A helix rich in alanine gives an antibody little to grip: its methyl groups make a shallow surface, and the charged residues among them are costly to take out of water without a partner. This site on an anti-anti-sigma factor from Streptomycetaceae posed that problem, along with an adjoining loop, a strand and part of a second helix. All structures and binding effects described here were computed, not measured.

Target sequence: MPSRGSAPTPLPVVAARGELDAENLPSLEARIEAATADAPGVVLDISDVTFGDSSFINLLLRIHQATDLRVAGPQPQVERLFRLVGVDALLRIYPTAALAQAVPR

Starting antibody Fv: VH: QVQLVQSGAEVKKPGASVKVSCKASGYTKGLKAMHWVRQAPGQGLEWMGRINQALGTTKYAPRLQDRVTMTRDTSTSTVYMELSSLRSEDTAVYYCARAGYKDRNTPKPFYYWGQGTTVTVSS VL: DVVMTQSPLSLPVTLGQPASISCKSSQSLLNEDGNTYLNWFQQRPGQSPRRLIYKVSNRASGVPDRFSGSGSGTDFTLKISRVEAEDVGVYYCMQATQLTHTFGQGTRLEIK

Here is the predicted structure of the unmutated complex.
């Protein structure tokens, strides 16, 4: 459905890629912080993320508590990790960033 | 709306430390970092660093990283900046600043500054 | 760190005339999300700074429309279409694309 001309500004999209762990998560946090400075939430596009450890999971949970976090495009192995840990019941997960942005706040 | 209130003026000797507080009121939820910015007399603005209130993570300006520490108390919505090994060139007004919103439902972002805290380092 | 360079550093202007302030960054301020986090702040004498412009060209709440921002990449401009007496102060650009924020040196606007 096309949006109306008066639709609110869509949430910013921050893309991550590759293997996420304690060494590279601070850079991702910085990009998320910049994007959310003047926005009420964020779409985190993880469609190119191949791995995440407990640091990544903990980051997602902290962001979820702090703002409107929408997670887009988890690869099957990341989605299985989410189910194993149980965060799939808590996080807002979408197949694509575009779908995540289309959902009203 | 968000309001930032800082602790009062300080006079310190060289070599001492100073700890300035910044208390936020109003809608403060979100991934909003509290920044510290200082301004020496007659000089421009110098970014000192920031602390993310939700995540607890910090980043300091490289020139200050050995002497500055930022902490937060989420229960009181207060952030602290501590600068150690003070020198006369640290004499400045110290500001806290951050983005914010009136509430979750408003699309009108603001950028808030504290009133400033004068720190004087004199021998 | 991203170096922000303003010009001019001193800007005397006749009331009612336009003013223009340049800000250049040492590297692109375009973020991976397609936004450019370039801000302009105004500091009136004796006051805390206030934000005029965010994301290059968006006026903050309560900022008169005689203020406008433009630019992309590494080159940015703040314009005041008709300077008023209340516009006296120092203007700073600041980049927030990187976690380490950096300010320009400031441009002092004065009425001549």
């Amino acid at each position: 459905m096309p949006s109306r001309g008066s639709a609110p500004t869509p949430l910013p999209v921050v893309a991550a890629r590759g293997e996420l762990d304690a060494e590279n998560l601070p850079s991702l946090e910085a990009r998320i912080e910049a994007a959310t400075a003047d926005a009420p939430g964020v779409v985190l596009d993880i469609s190119d993320v191949t791995f995440g450890d407990s640091s990544f999971i903990n980051l997602l949970l902290r962001i979820h508590q702090a703002t409107d976090l929408r997670v887009a495009g988890p690869q099957p192995q990341v989605e299985r990790l989410f189910r194993l840990v149980g965060v799939d019941a808590l996080l807002r997960i979408y197949p694509t960033a575009a779908l995540a942005q289309a959902v009203p706040r | 709306q968000v309001q930032l209130v800082q602790s009062g003026a300080e006079v310190k000797k060289p070599g001492a430390s100073v700890k300035v507080s910044c208390k936020a009121s109003g809608y403060t939820k979100g991934l909003k970092a509290m920044h510290w910015v200082r301004q020496a007399p007659g000089q421009g603005l110098e970014w000192m660093g920031r602390i993310n209130q939700a995540l607890g993570t910090t980043k300091y300006a490289p020139r200050l990283q050995d002497r500055v520490t930022m902490t937060r108390d989420t229960s009181t919505s207060t952030v602290y900046m501590e600068l150690s090994s003070l020198r006369s060139e640290d004499t400045a007004v110290y500001y806290c600043a951050r983005a914010g919103y009136k509430d979750r439902n408003t699309p009108k972002p603001f950028y808030y500054w504290g009133q400033g805290t004068t720190v004087t380092v004199s021998s | 760190d991203v170096v922000m360079t303003q010009s001019p550093l001193s800007l005397p202007v006749t009331l009612g005339q336009p003013a223009s302030i340049s800000c250049k960054s040492s590297q692109s301020l375009l973020n991976e999300d397609g936004n450019t986090y370039l801000n302009w702040f105004q500091q009136r004498p004796g006051q805390s700074p206030r934000r005029l412009i965010y994301k290059v060209s968006n006026r903050a709440s309560g900022v008169p429309d005689r203020f406008s921002g433009s630019g992309s990449g590494t080159d940015f401009t703040l314009k005041i279409s008709r300077v008023e007496a209340e516009d006296v102060g120092v203007y700073y650009c600041m980049q927030a694309t990187q976690l380490t924020h950096t300010f320009g040196q400031g441009t002092r606007l004065e009425i001549k």

Numbering runs sequentially along each chain and follows no antibody convention. In the starting model, the Fv lay across the target helix from Glu29 to Ala37 and the loop from Asp38 to Pro40, while heavy-chain Leu31 and Leu55 reached the second helix.

The first round made heavy-chain Gly56→Leu, at a CDR-H2 position that had no steady contact with the target. Predicted affinity fell sharply, and the variant could not be placed on the target with confidence. Glycine may have allowed a loop shape or a close approach that leucine could not. The starting Fv remained the working design.

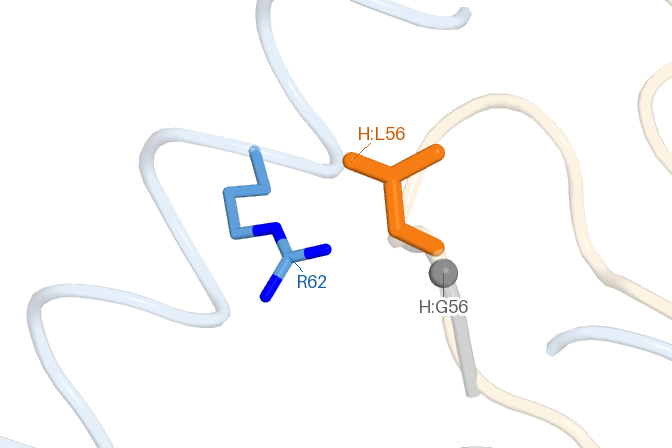
Heavy-chain Gly56→Leu is laid onto the earlier pose near target Arg62, with the old residue gray, the new one orange and the target blue. These views use one predicted model apiece and draw its polar contacts as dashes; the description keeps to bonds found in a majority of the models.

Round two combined heavy-chain Arg50→Asn + light-chain Tyr37→Phe. The arginine, in CDR-H2, had formed a salt bridge with target Glu33, and the tyrosine, in CDR-L1, had rested on target Ala34. The pair was predicted to improve binding and became the working design. Asn50 made no steady contact, while Phe37 stayed on Ala34. Elsewhere, heavy-chain Thr57 gained a hydrogen bond to target Glu33, and heavy-chain Tyr101 lost one to the target Ala39 backbone. A less polar ring plausibly suited the alanine surface, but this round alone could not assign the credit.

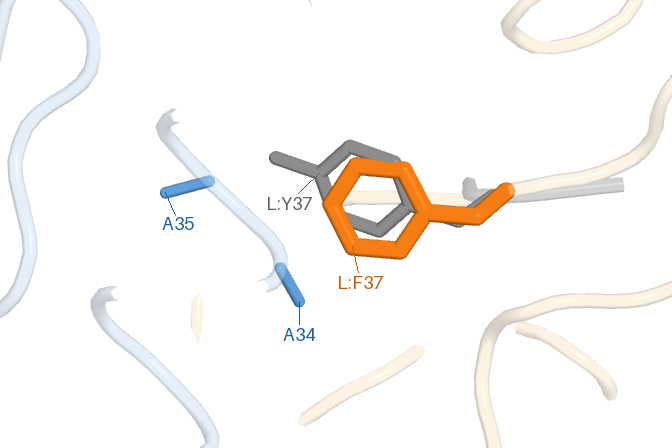
Light-chain Tyr37→Phe is shown beside target Ala34 and Ala35.

Next came heavy-chain Tyr101→Phe in CDR-H3, where the ring lay against target Ala39 and Pro40. Predicted affinity rose, and the mutation was carried forward. Phenylalanine kept both contacts, and new hydrogen bonds joined the heavy-chain Leu55 backbone to target Arg62 and heavy-chain Thr57 to target Glu29. Aromatic rings fit well against proline, and the hydroxyl may have cost more to remove from water than it returned.

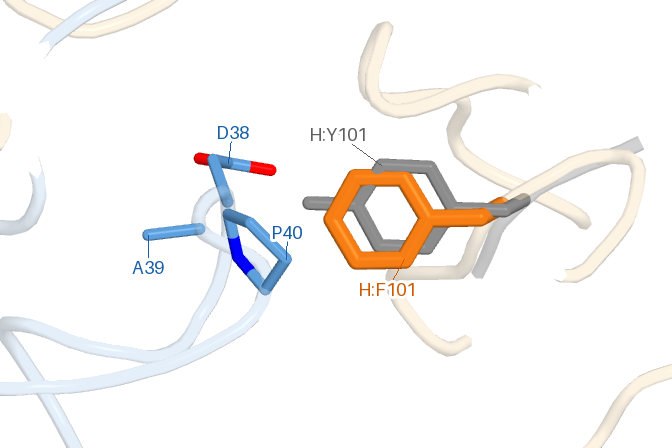
Heavy-chain Tyr101→Phe is shown with target Asp38, Ala39 and Pro40.

Round four tried heavy-chain Asn52→Leu + heavy-chain Phe101→Tyr. Asn52, in CDR-H2, had hydrogen-bonded to target Glu33, while Phe101 covered target Ala39 and Pro40. The result was a predicted loss, and neither mutation was kept. Leucine still touched Glu33 but could not hydrogen-bond to it, and heavy-chain Lys59 lost its salt bridge to the same glutamate. Tyrosine added a hydrogen bond to the target Asp38 backbone. Both mutations may have contributed, since one deprived a carboxylate of a partner and the other undid the previous round.

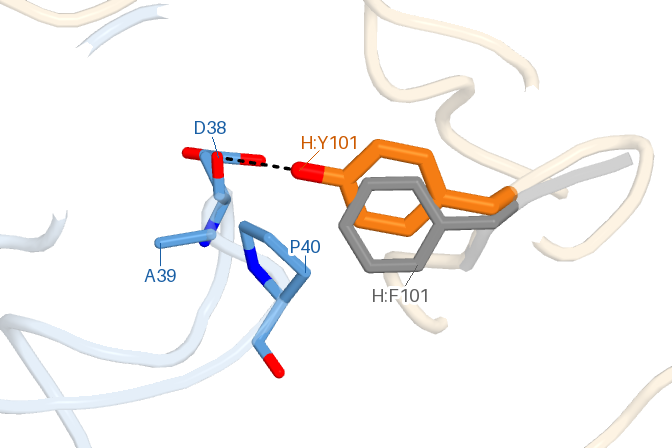
Heavy-chain Phe101→Tyr is shown with target Asp38, Ala39 and Pro40.

Light-chain Phe37→Tyr then returned the hydroxyl to a ring that by now contacted target Ala34 and Ala35. Predicted affinity was far lower, no reliable complex emerged, and phenylalanine stayed. This single mutation suggested that a hydroxyl was unwelcome against the two alanines. The starting design had accommodated tyrosine, however, so the size of the penalty probably depended on the surrounding sequence.

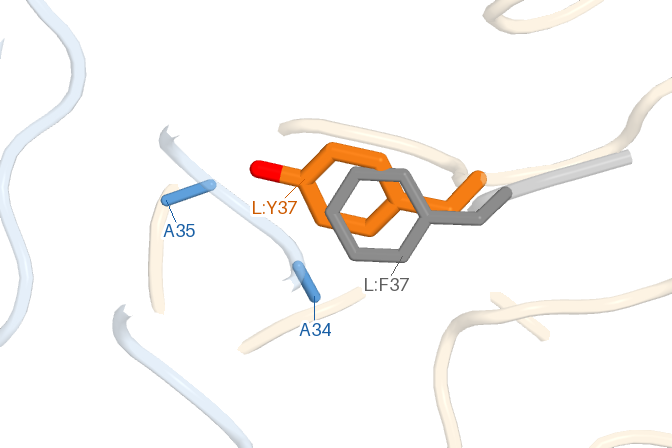
Light-chain Phe37→Tyr is shown beside target Ala34 and Ala35.

Light-chain Phe37→Trp enlarged the same ring over target Ala34 and Ala35. The variant was inferior by the score and was set aside. Tryptophan touched both alanines, so the contacts did not explain the difference. Its extra bulk or its polar ring nitrogen may have suited this small nonpolar patch less well.

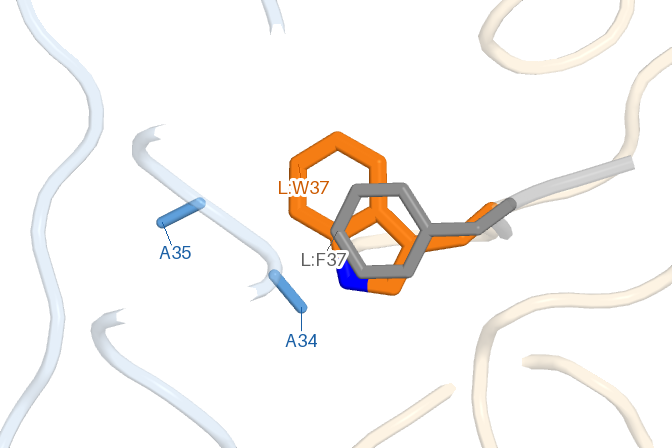
Light-chain Phe37→Trp is shown beside target Ala34 and Ala35.

Round seven made light-chain Tyr54→Ala, at a framework position that leaned against target Asp38. This was predicted to impair binding, so tyrosine was retained. Alanine only grazed the aspartate. The ring had probably supplied useful contact area across a gap too wide for a methyl group, a reminder that framework residues can belong to the binding surface.

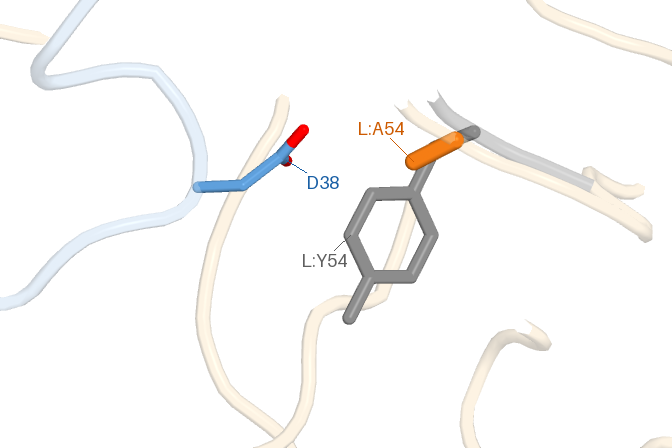
Light-chain Tyr54→Ala is shown next to target Asp38.

Heavy-chain Pro109→Lys changed a CDR-H3 residue that also lay against target Asp38. A large predicted loss followed, and proline stayed. Lysine still touched the aspartate but formed no salt bridge, despite the opposite charges. Proline may have held the loop in shape, and a new positive charge may have had little to offer where light-chain Arg51 had paired with Asp38 from the start.

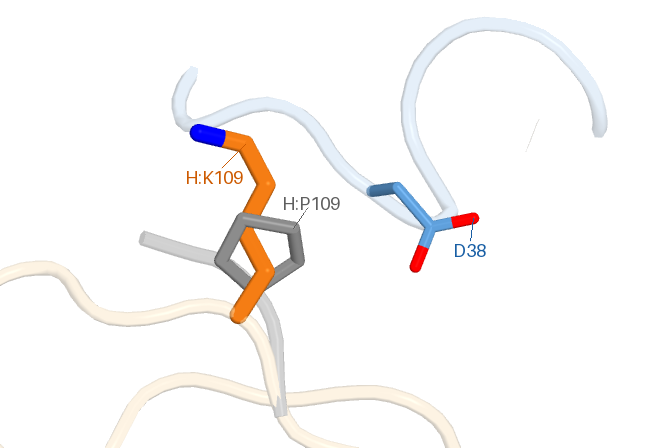
Heavy-chain Pro109→Lys is shown next to target Asp38.

At the base of CDR-H3, heavy-chain Ala99→Tyr replaced a small residue in only faint contact with target Ala37 and Asp38. Predicted affinity fell steeply, the model found no dependable placement, and the mutation was dropped. Faint contact need not mean spare room: the tyrosine probably crowded either the target or the antibody's own loops.

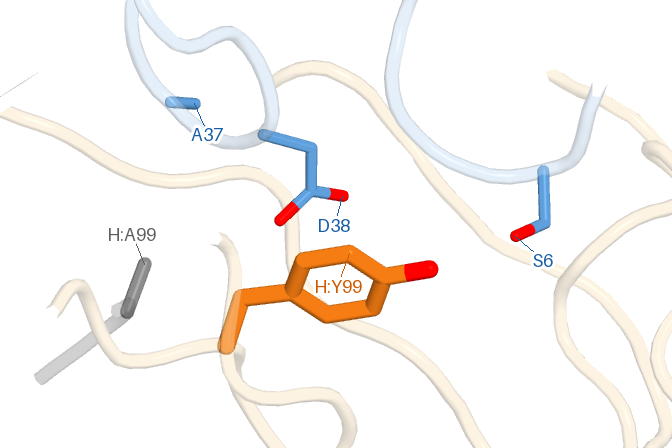
Heavy-chain Ala99→Tyr is shown with target Ser6, Ala37 and Asp38.

Round ten made heavy-chain Asn50→Arg, where the asparagine scarcely reached target Glu33. Predicted affinity was higher, and the starting residue rejoined the working design. Arginine again lay along Glu33 and formed a salt bridge with it, while heavy-chain Lys59 gave up its own. Heavy-chain Leu31 and Leu55 lost contact with target Thr67 and Arg62, respectively. The arginine's reach and charge apparently outweighed those losses. Together with round five, this suggested that the predicted gain in round two had come from light-chain Phe37, in spite of the mutation paired with it.

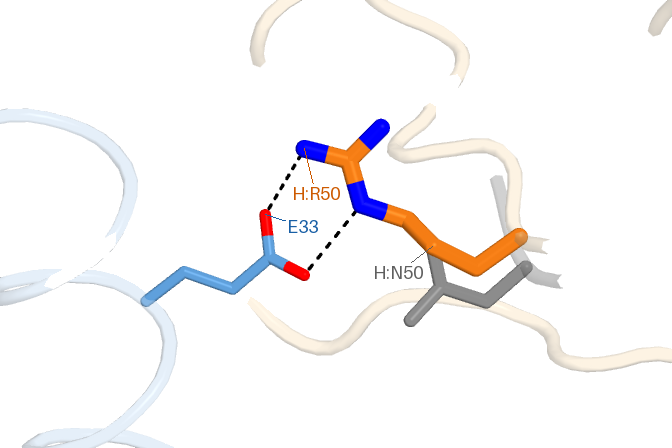
Heavy-chain Asn50→Arg is shown next to target Glu33.

The following round paired heavy-chain Leu31→Arg + heavy-chain Thr57→Val. Leu31, in CDR-H1, had sat against target Ile63, and Thr57, in CDR-H2, had just brushed target Glu29. The variant was far inferior by the score and was discarded. The new arginine only skimmed target Gln65, and the valine had no steady partner. Heavy-chain Gly30 lost its backbone hydrogen bond with target Ala66, and heavy-chain Lys32 lost its hold on target Ala37. A charge at a hydrophobic contact may have displaced CDR-H1, although the valine's share could not be separated.

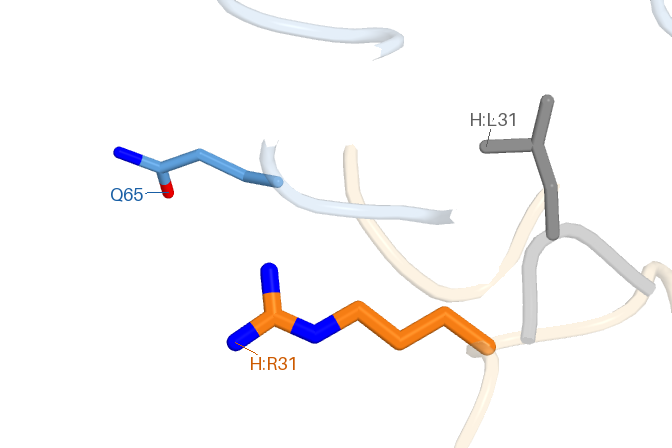
Heavy-chain Leu31→Arg is shown near target Gln65, with the old binder laid onto the new pose.

Round twelve made light-chain Asp33→Phe in CDR-L1. The aspartate had touched target Val14, hydrogen-bonded to the target Ala15 backbone and formed a salt bridge with target Arg31. The mutation was predicted to impair binding severely and was not adopted. Phenylalanine contacted all three residues but made neither polar interaction. Light-chain Glu32 and Phe37 also lost packing against target Arg31 and Ala35, respectively, while CDR-H1 picked up some contacts. Nonpolar contact apparently could not replace a matched charge and a hydrogen bond.

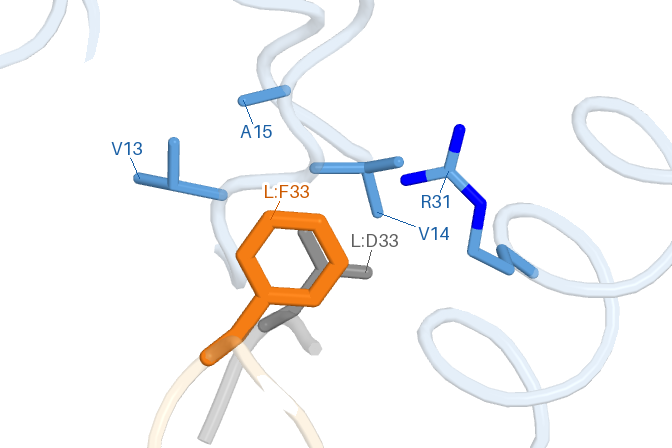
Light-chain Asp33→Phe is shown with target Val13, Val14, Ala15 and Arg31.

Heavy-chain Lys32→Met + light-chain Asp33→Val altered that same aspartate together with a CDR-H1 lysine that hydrogen-bonded to the backbone of target Thr36, Ala37 and Ala39. Predicted affinity was much lower, with no trustworthy pose, and both original residues stayed. The lysine's ammonium group had probably capped the carbonyls exposed at the end of the helix, which methionine cannot do. Valine likewise could not pair with target Arg31, so neither mutation could be blamed alone.

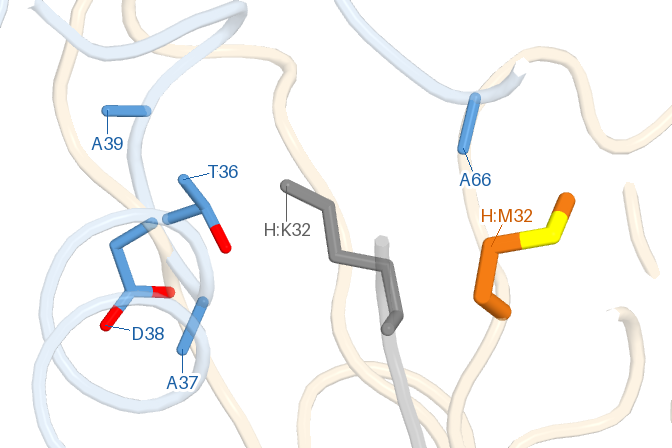
Heavy-chain Lys32→Met is laid onto the earlier pose with target Thr36, Ala37, Asp38, Ala39 and Ala66.

In CDR-L3, light-chain Ala96→Arg lengthened a residue that had made only glancing contact with target Ala34. Predicted affinity fell, leaving the working design unchanged. Arginine formed a hydrogen bond to the Ala34 backbone and a salt bridge with target Asp38, while light-chain Phe37 lost contact with target Ala35. The new bonds may not have repaid the cost of burying a large charged group and disturbing the nearby ring.

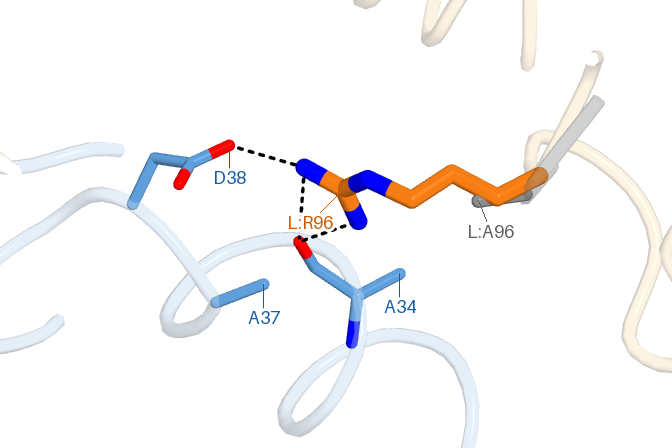
Light-chain Ala96→Arg is shown with target Ala34, Ala37 and Asp38.

Heavy-chain Phe101→His exchanged the ring that now spanned target Asp38, Ala39 and Pro40. It brought a predicted loss, and phenylalanine was kept. Histidine made only marginal contact with those residues, probably because its ring is smaller and more polar. Like the tyrosine comparison, this pointed to a preference for a plain hydrocarbon ring.

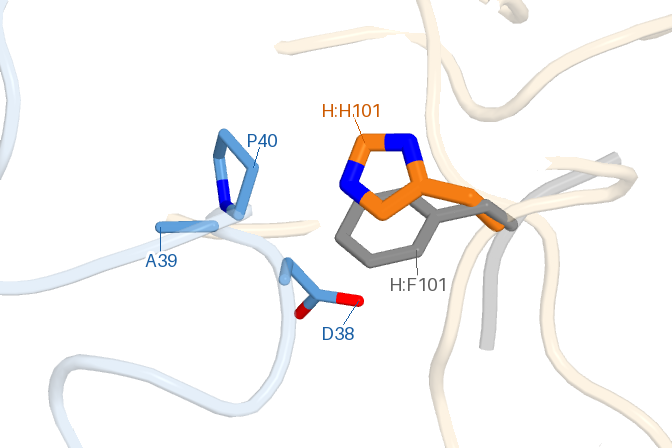
Heavy-chain Phe101→His is shown with target Asp38, Ala39 and Pro40.

Light-chain Asp33→Ser put a small neutral side chain in place of the one engaging target Val14, Ala15 and Arg31. Predicted affinity was lower, and aspartate remained. Serine preserved the hydrogen bond to the Ala15 backbone but lost the salt bridge and the valine contact. The penalty was milder than with phenylalanine, suggesting that small size and hydrogen bonding met part of the need and that charge supplied more.

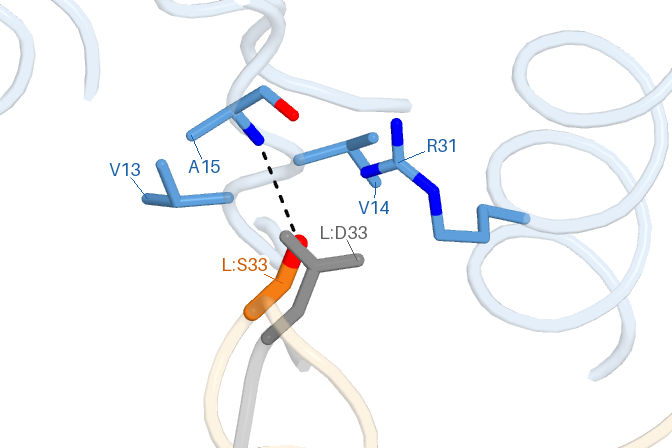
Light-chain Asp33→Ser is shown with target Val13, Val14, Ala15 and Arg31.

Round seventeen combined heavy-chain Phe101→Trp + light-chain Asp33→Phe, replacing the ring on the target's Asp38 to Pro40 loop and the carboxylate paired with target Arg31. Predicted affinity fell a long way, no convincing complex was obtained, and the pair was rejected. Asp33→Phe had already caused a large predicted loss alone, so the result said little about tryptophan.

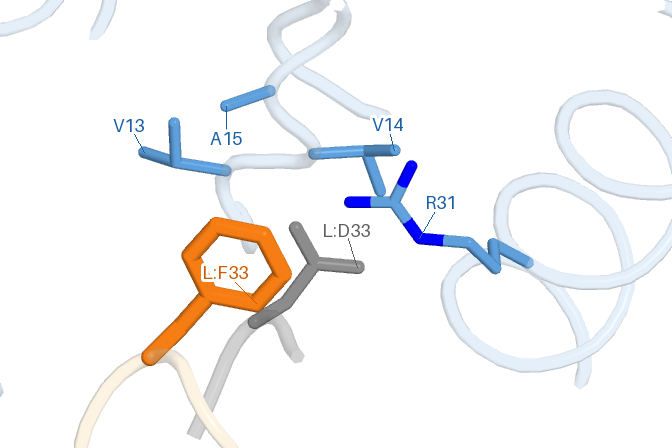
Light-chain Asp33→Phe is shown among target Val13, Val14, Ala15 and Arg31.

The best design overall was the working design from round ten: VH: QVQLVQSGAEVKKPGASVKVSCKASGYTKGLKAMHWVRQAPGQGLEWMGRINQALGTTKYAPRLQDRVTMTRDTSTSTVYMELSSLRSEDTAVYYCARAGFKDRNTPKPFYYWGQGTTVTVSS VL: DVVMTQSPLSLPVTLGQPASISCKSSQSLLNEDGNTFLNWFQQRPGQSPRRLIYKVSNRASGVPDRFSGSGSGTDFTLKISRVEAEDVGVYYCMQATQLTHTFGQGTRLEIK

It differed from the start only by heavy-chain Tyr101→Phe + light-chain Tyr37→Phe, in effect the removal of two hydroxyl groups. Its predicted affinity was far higher, and its interface was modelled with confidence.

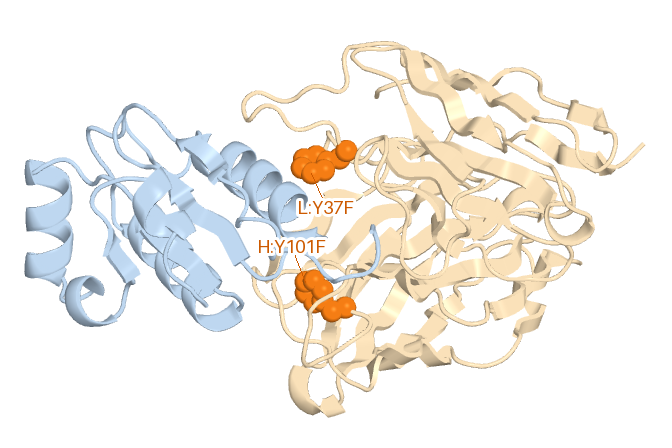
The final complex is shown with the target pale blue, the binder pale orange and the side chains that differ from the start as orange spheres.

For this target, the predictions favored plain aromatic rings on the shallow nonpolar patches: light-chain Phe37 on target Ala34 and Ala35, and heavy-chain Phe101 on target Asp38 to Pro40. Around them, they favored matched charges and hydrogen bonds. Heavy-chain Arg50 and Asn52 met target Glu33, and light-chain Asp33 met target Arg31 and the Ala15 backbone. Light-chain Tyr54 and heavy-chain Pro109 were preferred against target Asp38. Heavy-chain Leu31 on target Ile63 and heavy-chain Lys32 at the helix end also looked worth keeping, though they, like Asn52, were changed only in pairs. The salt bridges from light-chain Glu32 and Arg51 went untested.

The predictions disfavored tyrosine at either phenylalanine position, tryptophan at light-chain 37, histidine at heavy-chain 101 and neutral replacements for light-chain Asp33. They also disfavored bulk in place of heavy-chain Gly56, heavy-chain Ala99 or light-chain Ala96, and extra positive charge near target Asp38, even when it formed a salt bridge.